# Editing a nanobody against a Phaeosphaeriaceae ABM domain-containing protein

Target, an ABM domain-containing protein from Phaeosphaeriaceae: MAASATPQAAITTSVHVKVIVDPVNTAAFLAALKRAQTVVTALPESVSWELYHKPEAPGEFRYTENWNASLEWIMAAAAENEACQEYFATTEKMLIKPREMEVWTRMDGDGWVVLKE

Starting nanobody (the binder, numbered sequentially) and first template: EVQLVESGGGLVQAGGSLRLSCAASGFTFEPYMMYWYRQAPGKEREWVAAISNGGRTYYADSVKGRFTISRDNSKNTVYLQMNSLKPEDTAVYYCNVLTEVSPGTYVMYWGQGTQVTVSS

All structures and changes in binding described here were predicted, not measured.

## Candidate 1: Y58S/G104S

Y58S/G104S was predicted to bind worse than the template. In the binder, Tyr58 of CDR2 had rested against target Glu80, while Gly104 of CDR3 had hydrogen-bonded, backbone to backbone, with target Val103. The candidate could not be placed reliably on the target, leaving open whether lost aromatic surface or a less flexible loop mattered.

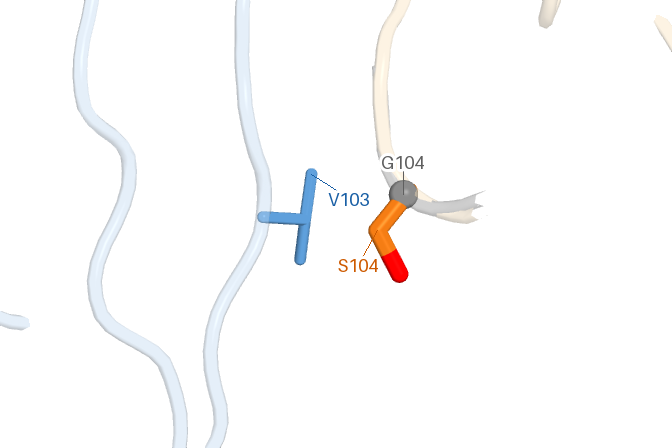
G104S beside target Val103, with the old side chain gray, the new one orange and target residues blue. Each close-up shows one of several predicted models, with close polar atoms joined by dashes; the text follows the consensus of the predictions, so the two can differ.

## Candidate 2: Y106F/M108L

Y106F/M108L was expected to be a much weaker binder. Both CDR3 positions had combined packing with backbone hydrogen bonding: Tyr106 lay on target Leu71, Met101 and Val103 and bonded to Met101, while Met108 lay on target Phe88 and Arg99 and bonded to Arg99. Both edits were conservative, but no trustworthy complex emerged to separate their effects.

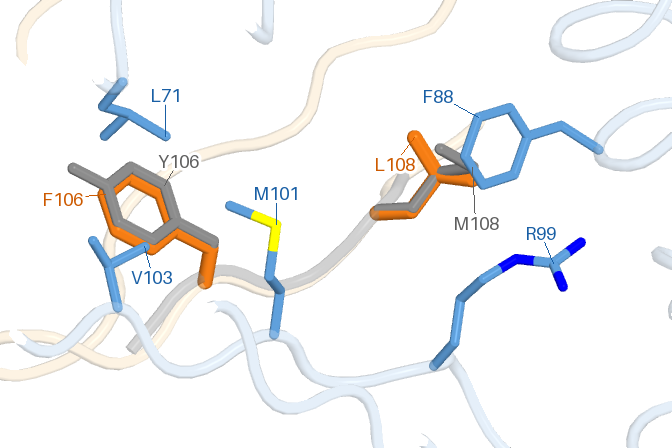
Y106F/M108L with target Leu71, Phe88, Arg99, Met101 and Val103.

## Candidate 3: T105V/Y106N

T105V/Y106N underperformed badly in silico. The binder's Thr105 had only grazed the target strand at Glu100, Met101 and Glu102, whereas Tyr106 had covered a hydrophobic patch. Small, polar asparagine plausibly suited that patch poorly, although the binding mode was uncertain and valine may have contributed.

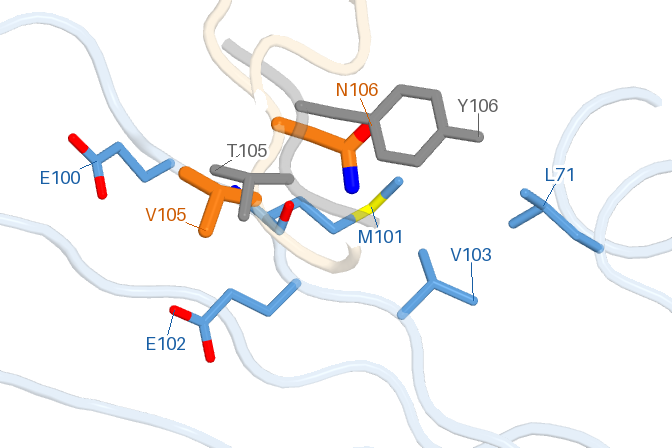
T105V/Y106N laid onto the template's pose, with target Leu71, Glu100, Met101, Glu102 and Val103.

## Candidate 4: Y35F/Y106T

Y35F/Y106T was predicted to weaken binding. Tyr35, in the binder's CDR1, had contacted the target's helical Ala79 and Gln85. One edit removed its hydroxyl and the other removed the ring at 106, but without a dependable model neither could be singled out.

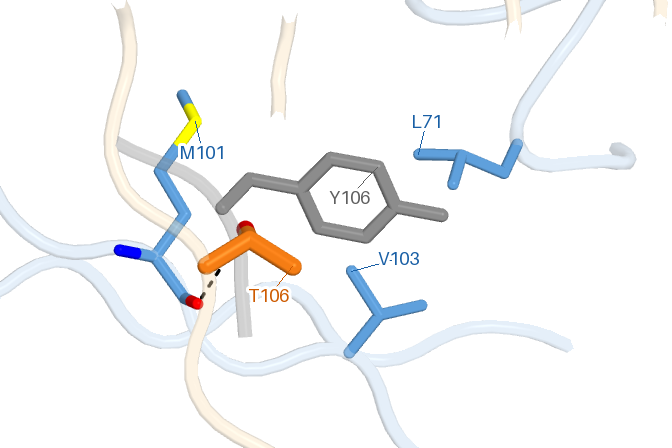
Y106T with target Leu71, Met101 and Val103.

## Candidate 5: Y58T/Y106T

Y58T/Y106T was expected to reduce affinity sharply. Short threonines replaced the binder rings that had met target Glu80 and the patch around target Met101. Losing packing at both sites was a reasonable explanation, though the new contacts could not be established.

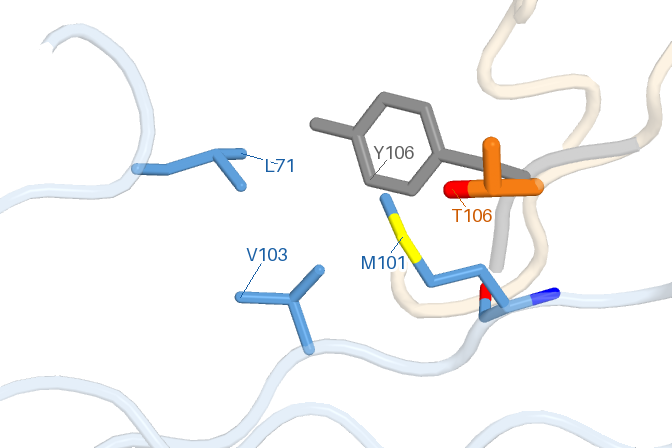
Y106T laid onto the template's pose, with target Leu71, Met101 and Val103.

## Candidate 6: Y58R/Y106N

Y58R/Y106N was predicted to bind far worse. Arginine at binder position 58 could in principle have paired with target Glu80, but the complex was too uncertain to show a salt bridge. Any benefit may have been masked by the loss of Tyr106.

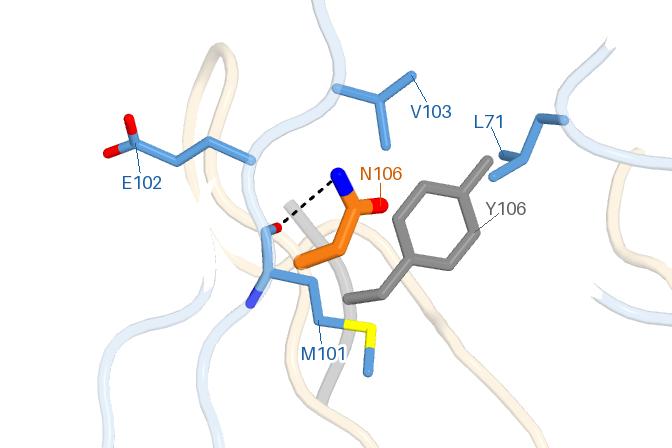
Y106N with target Leu71, Met101, Glu102 and Val103.

## Candidate 7: G54N

G54N left predicted binding essentially unchanged and was not kept. Neither glycine nor asparagine at this CDR2 position made lasting contact with the target, consistent with a site outside the interface.

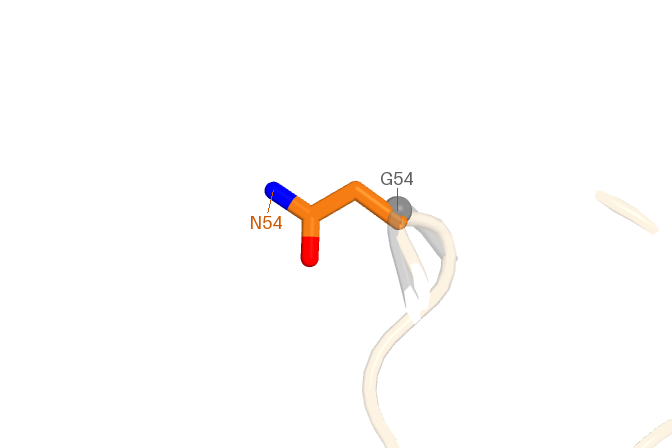
G54N, with no target residue near enough to draw.

## Candidate 8: Y106K/M108I

Y106K/M108I underperformed the template by a wide margin in silico. It put a charge at the binder position facing target Leu71, Met101 and Val103, and a branched side chain where flexible methionine had met target Phe88. Either could have disrupted the fit, and no reliable arrangement was found.

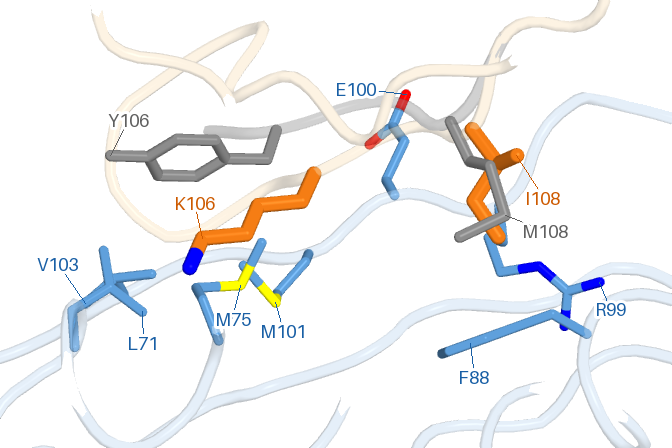
Y106K/M108I laid onto the template's pose, with target Leu71, Met75, Phe88, Arg99, Glu100, Met101 and Val103.

## Candidate 9: Y106N

Y106N alone was expected to give a much weaker binder. Its placement was again unresolved, but this edit by itself was enough to produce losses like those of candidates 3 and 6. Asparagine retains the backbone groups that bonded to target Met101, so the large hydrophobic ring was probably what the binder missed.

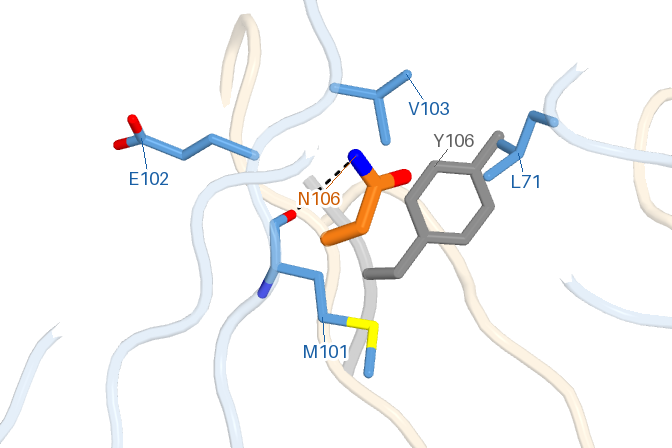
Y106N with target Leu71, Met101, Glu102 and Val103.

## Candidate 10: Y32L

Y32L was predicted to strengthen binding greatly and became the template. The binder's Tyr32, in CDR1, had made no persistent contact, whereas leucine settled against the target's helical Leu71 and Met75. Its compact, nonpolar shape probably extended the hydrophobic cluster beside binder Tyr106.

Other contacts shifted too. Binder Tyr58 gained packing with target Ala76, while binder Met33 and Tyr37 lost packing with target Ala79 and Gln85, respectively.

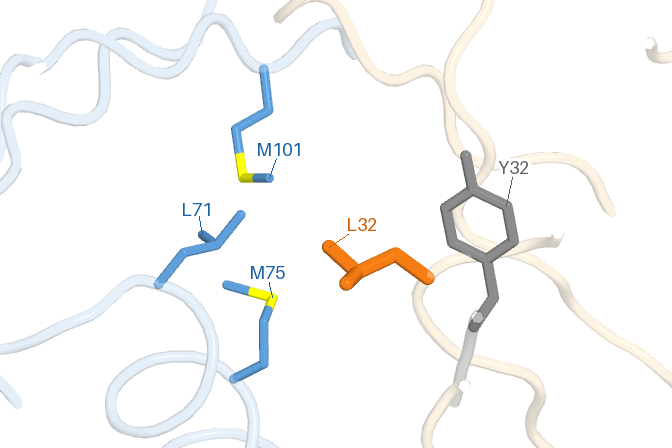
Y32L with target Leu71, Met75 and Met101.

## Candidate 11: L98V/Y106F

L98V/Y106F performed about as well as the new template in silico and was not adopted. In CDR3, Leu98 had packed against target Met101, while the shorter valine only brushed target Met75. Phe106 preserved tyrosine's packing and backbone bond, suggesting that the hydroxyl was dispensable. That made M108L the likelier problem in candidate 2, although the templates differed.

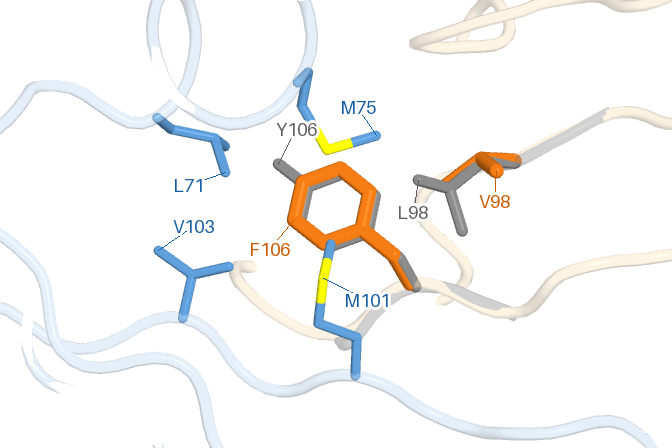
L98V/Y106F with target Leu71, Met75, Met101 and Val103.

## Candidate 12: A50I/V107D

A50I/V107D was predicted to weaken binding severely. The binder's Ala50, in CDR2, had lightly touched target Ala79, and its Val107, in CDR3, had leaned on Pro98 in a target loop. Isoleucine may have crowded the first site, or aspartate may have been too polar for the second. No credible complex was available to decide.

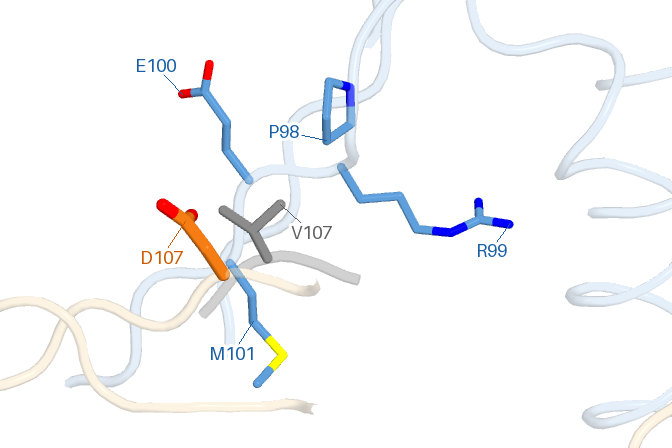
V107D with target Pro98, Arg99, Glu100 and Met101.

## Candidate 13: Y106G/M108Y

Y106G/M108Y was expected to reduce affinity heavily. Glycine left no side chain to cover the patch around target Met101, and tyrosine added rigid bulk where the binder had met target Phe88 and Arg99. The resulting geometry was uncertain, and the two effects could not be separated.

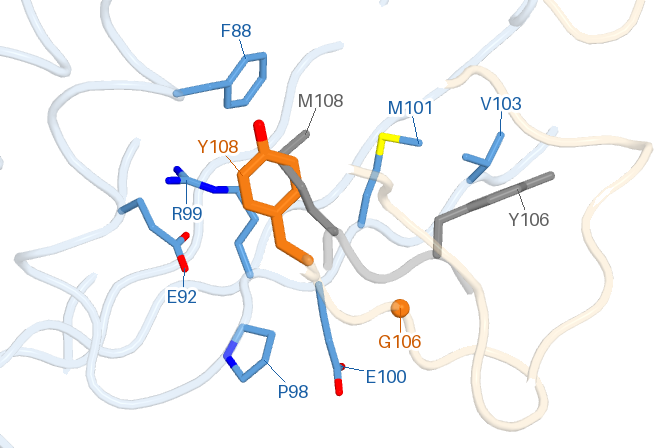
Y106G/M108Y laid onto the template's pose, with target Phe88, Glu92, Pro98, Arg99, Glu100, Met101 and Val103.

## Candidate 14: L32M/G104K

L32M/G104K was predicted to bind worse. Binder Lys104 kept the backbone bond to target Val103 and added packing there, but binder Met32 did not hold leucine's contacts with target Leu71 and Met75. Since tyrosine had also missed them, shape may matter as well as hydrophobicity at 32, though a cost from lysine was not excluded.

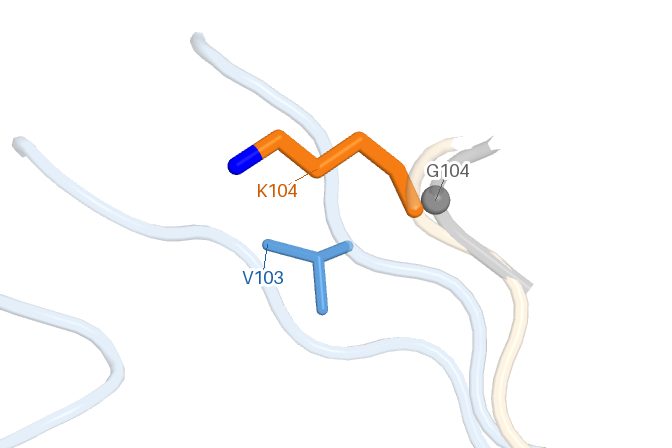
G104K beside target Val103.

## Candidate 15: Y106K

Y106K was expected to be a far weaker binder. Lysine still reached target Leu71, Met101 and Val103 and kept the backbone bond to Met101. However, binder Leu32 lost contact with target Leu71, and binder Met108 lost its backbone bond to target Arg99. A flexible, charged chain apparently touched the same residues as the ring without supporting the surrounding interface.

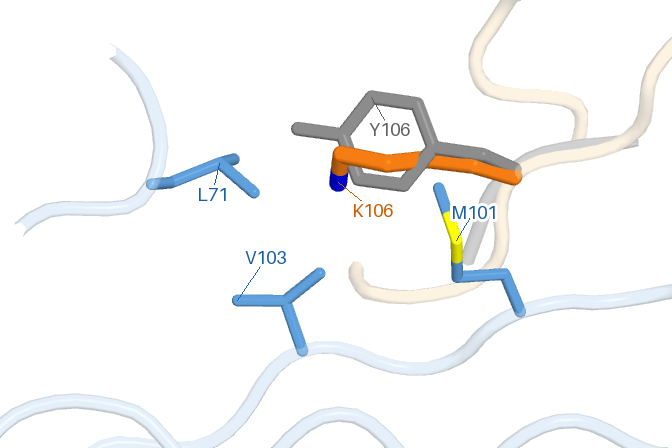
Y106K with target Leu71, Met101 and Val103.

## Candidate 16: G104L/Y106R

G104L/Y106R underperformed markedly in silico. Both binder positions kept their backbone bonds, and Leu104 gained contact with target Trp104. Arg106 packed against target Met101 and Val103 but not Leu71, which binder Leu32 also lost. The resemblance to Y106K suggested that charge at 106 was again unfavorable, although this edit was not isolated.

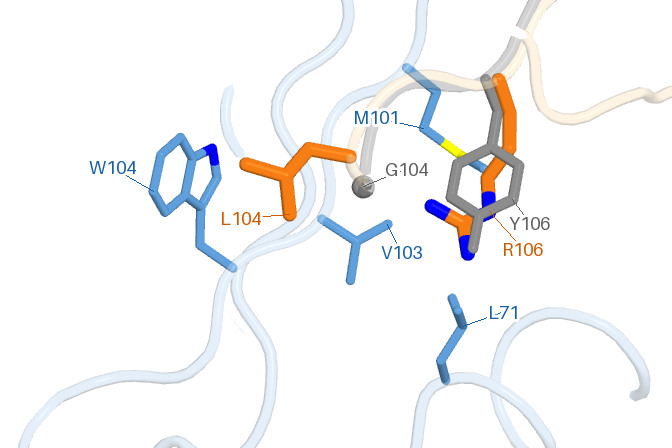
G104L/Y106R with target Leu71, Met101, Val103 and Trp104.

## Candidate 17: Y35W/Y106F

Y35W/Y106F was expected to enhance affinity and became the template. Binder Tyr35 had by now only skimmed target Gln85, while tryptophan lightly touched target Ala79 and Phe88. Phe106 retained tyrosine's interactions. In the binder's framework, Tyr37 regained packing with target Gln85, and Trp110 gained it with target Phe88 and Ala89. The larger ring at 35 may have seated this face more snugly, but it was never tested alone.

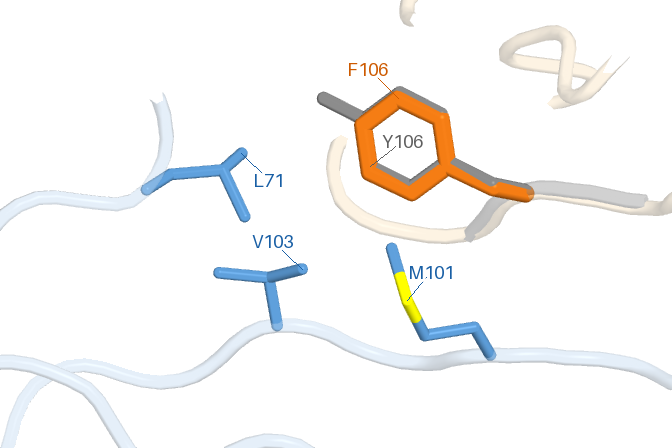
Y106F with target Leu71, Met101 and Val103.

## Candidate 18: M33Q/E100R

M33Q/E100R was predicted to bind better, and both edits were carried forward. In CDR1, Met33 had packed against target Met75, whereas glutamine only grazed target Met75 and Ala79. Binder position 100, in CDR3, made no stable target contact with either charge. The contacts did not explain the gain.

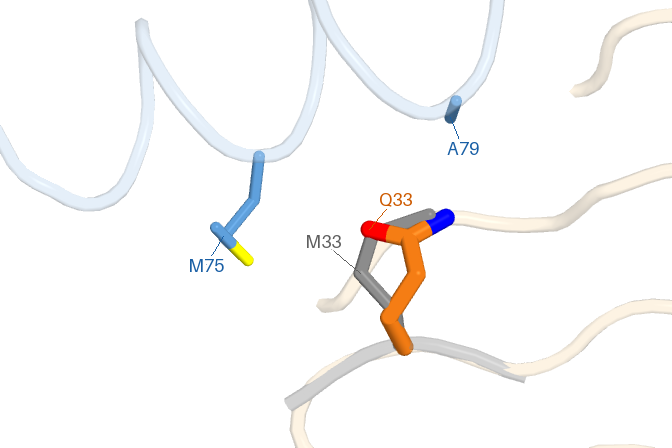
M33Q with target Met75 and Ala79.

## The final design

Candidate 18 was the best overall, carrying Y32L/M33Q/Y35W/E100R/Y106F. It was predicted to bind far better than the starting nanobody, and its interface was modelled with confidence.

Final sequence: EVQLVESGGGLVQAGGSLRLSCAASGFTFEPLQMWWYRQAPGKEREWVAAISNGGRTYYADSVKGRFTISRDNSKNTVYLQMNSLKPEDTAVYYCNVLTRVSPGTFVMYWGQGTQVTVSS

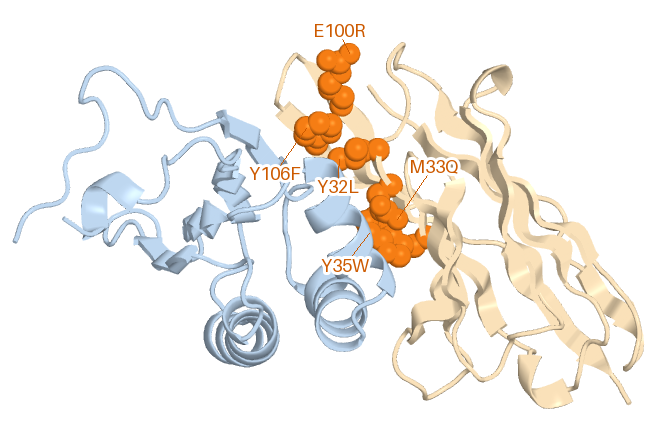
The whole final complex, with the target pale blue, the binder pale orange and side chains that differ from the start as orange spheres.

## What the predictions favor for this target

The predictions favor hydrophobic cover over target Leu71, Met75, Met101 and Val103. Binder position 32 did best with leucine, the only single edit that gave a predicted gain. Position 106 appears to need an aromatic ring, either tyrosine or phenylalanine. Every candidate with a small, polar or charged replacement there underperformed.

They also favor CDR3 running along the target's strand and adjoining loop, with backbone bonds from binder Gly104, Phe106 and Met108 to target Val103, Met101 and Arg99. Gly104, Val107 and Met108 are prudent to retain, although their replacements were only tried in pairs.

Against the helices, the favored design placed binder Trp35 and Trp110 on target Phe88, Tyr37 and Trp47 on target Gln85, and Ala50 and Tyr58 on target Ala79. Binder Glu44 and Arg45 formed salt bridges with target Lys93 and Glu92, though these framework residues were never varied. Above all, the predictions argue against removing the ring at 106 or putting a charge there, even when the modelled side chain still reaches the same target residues.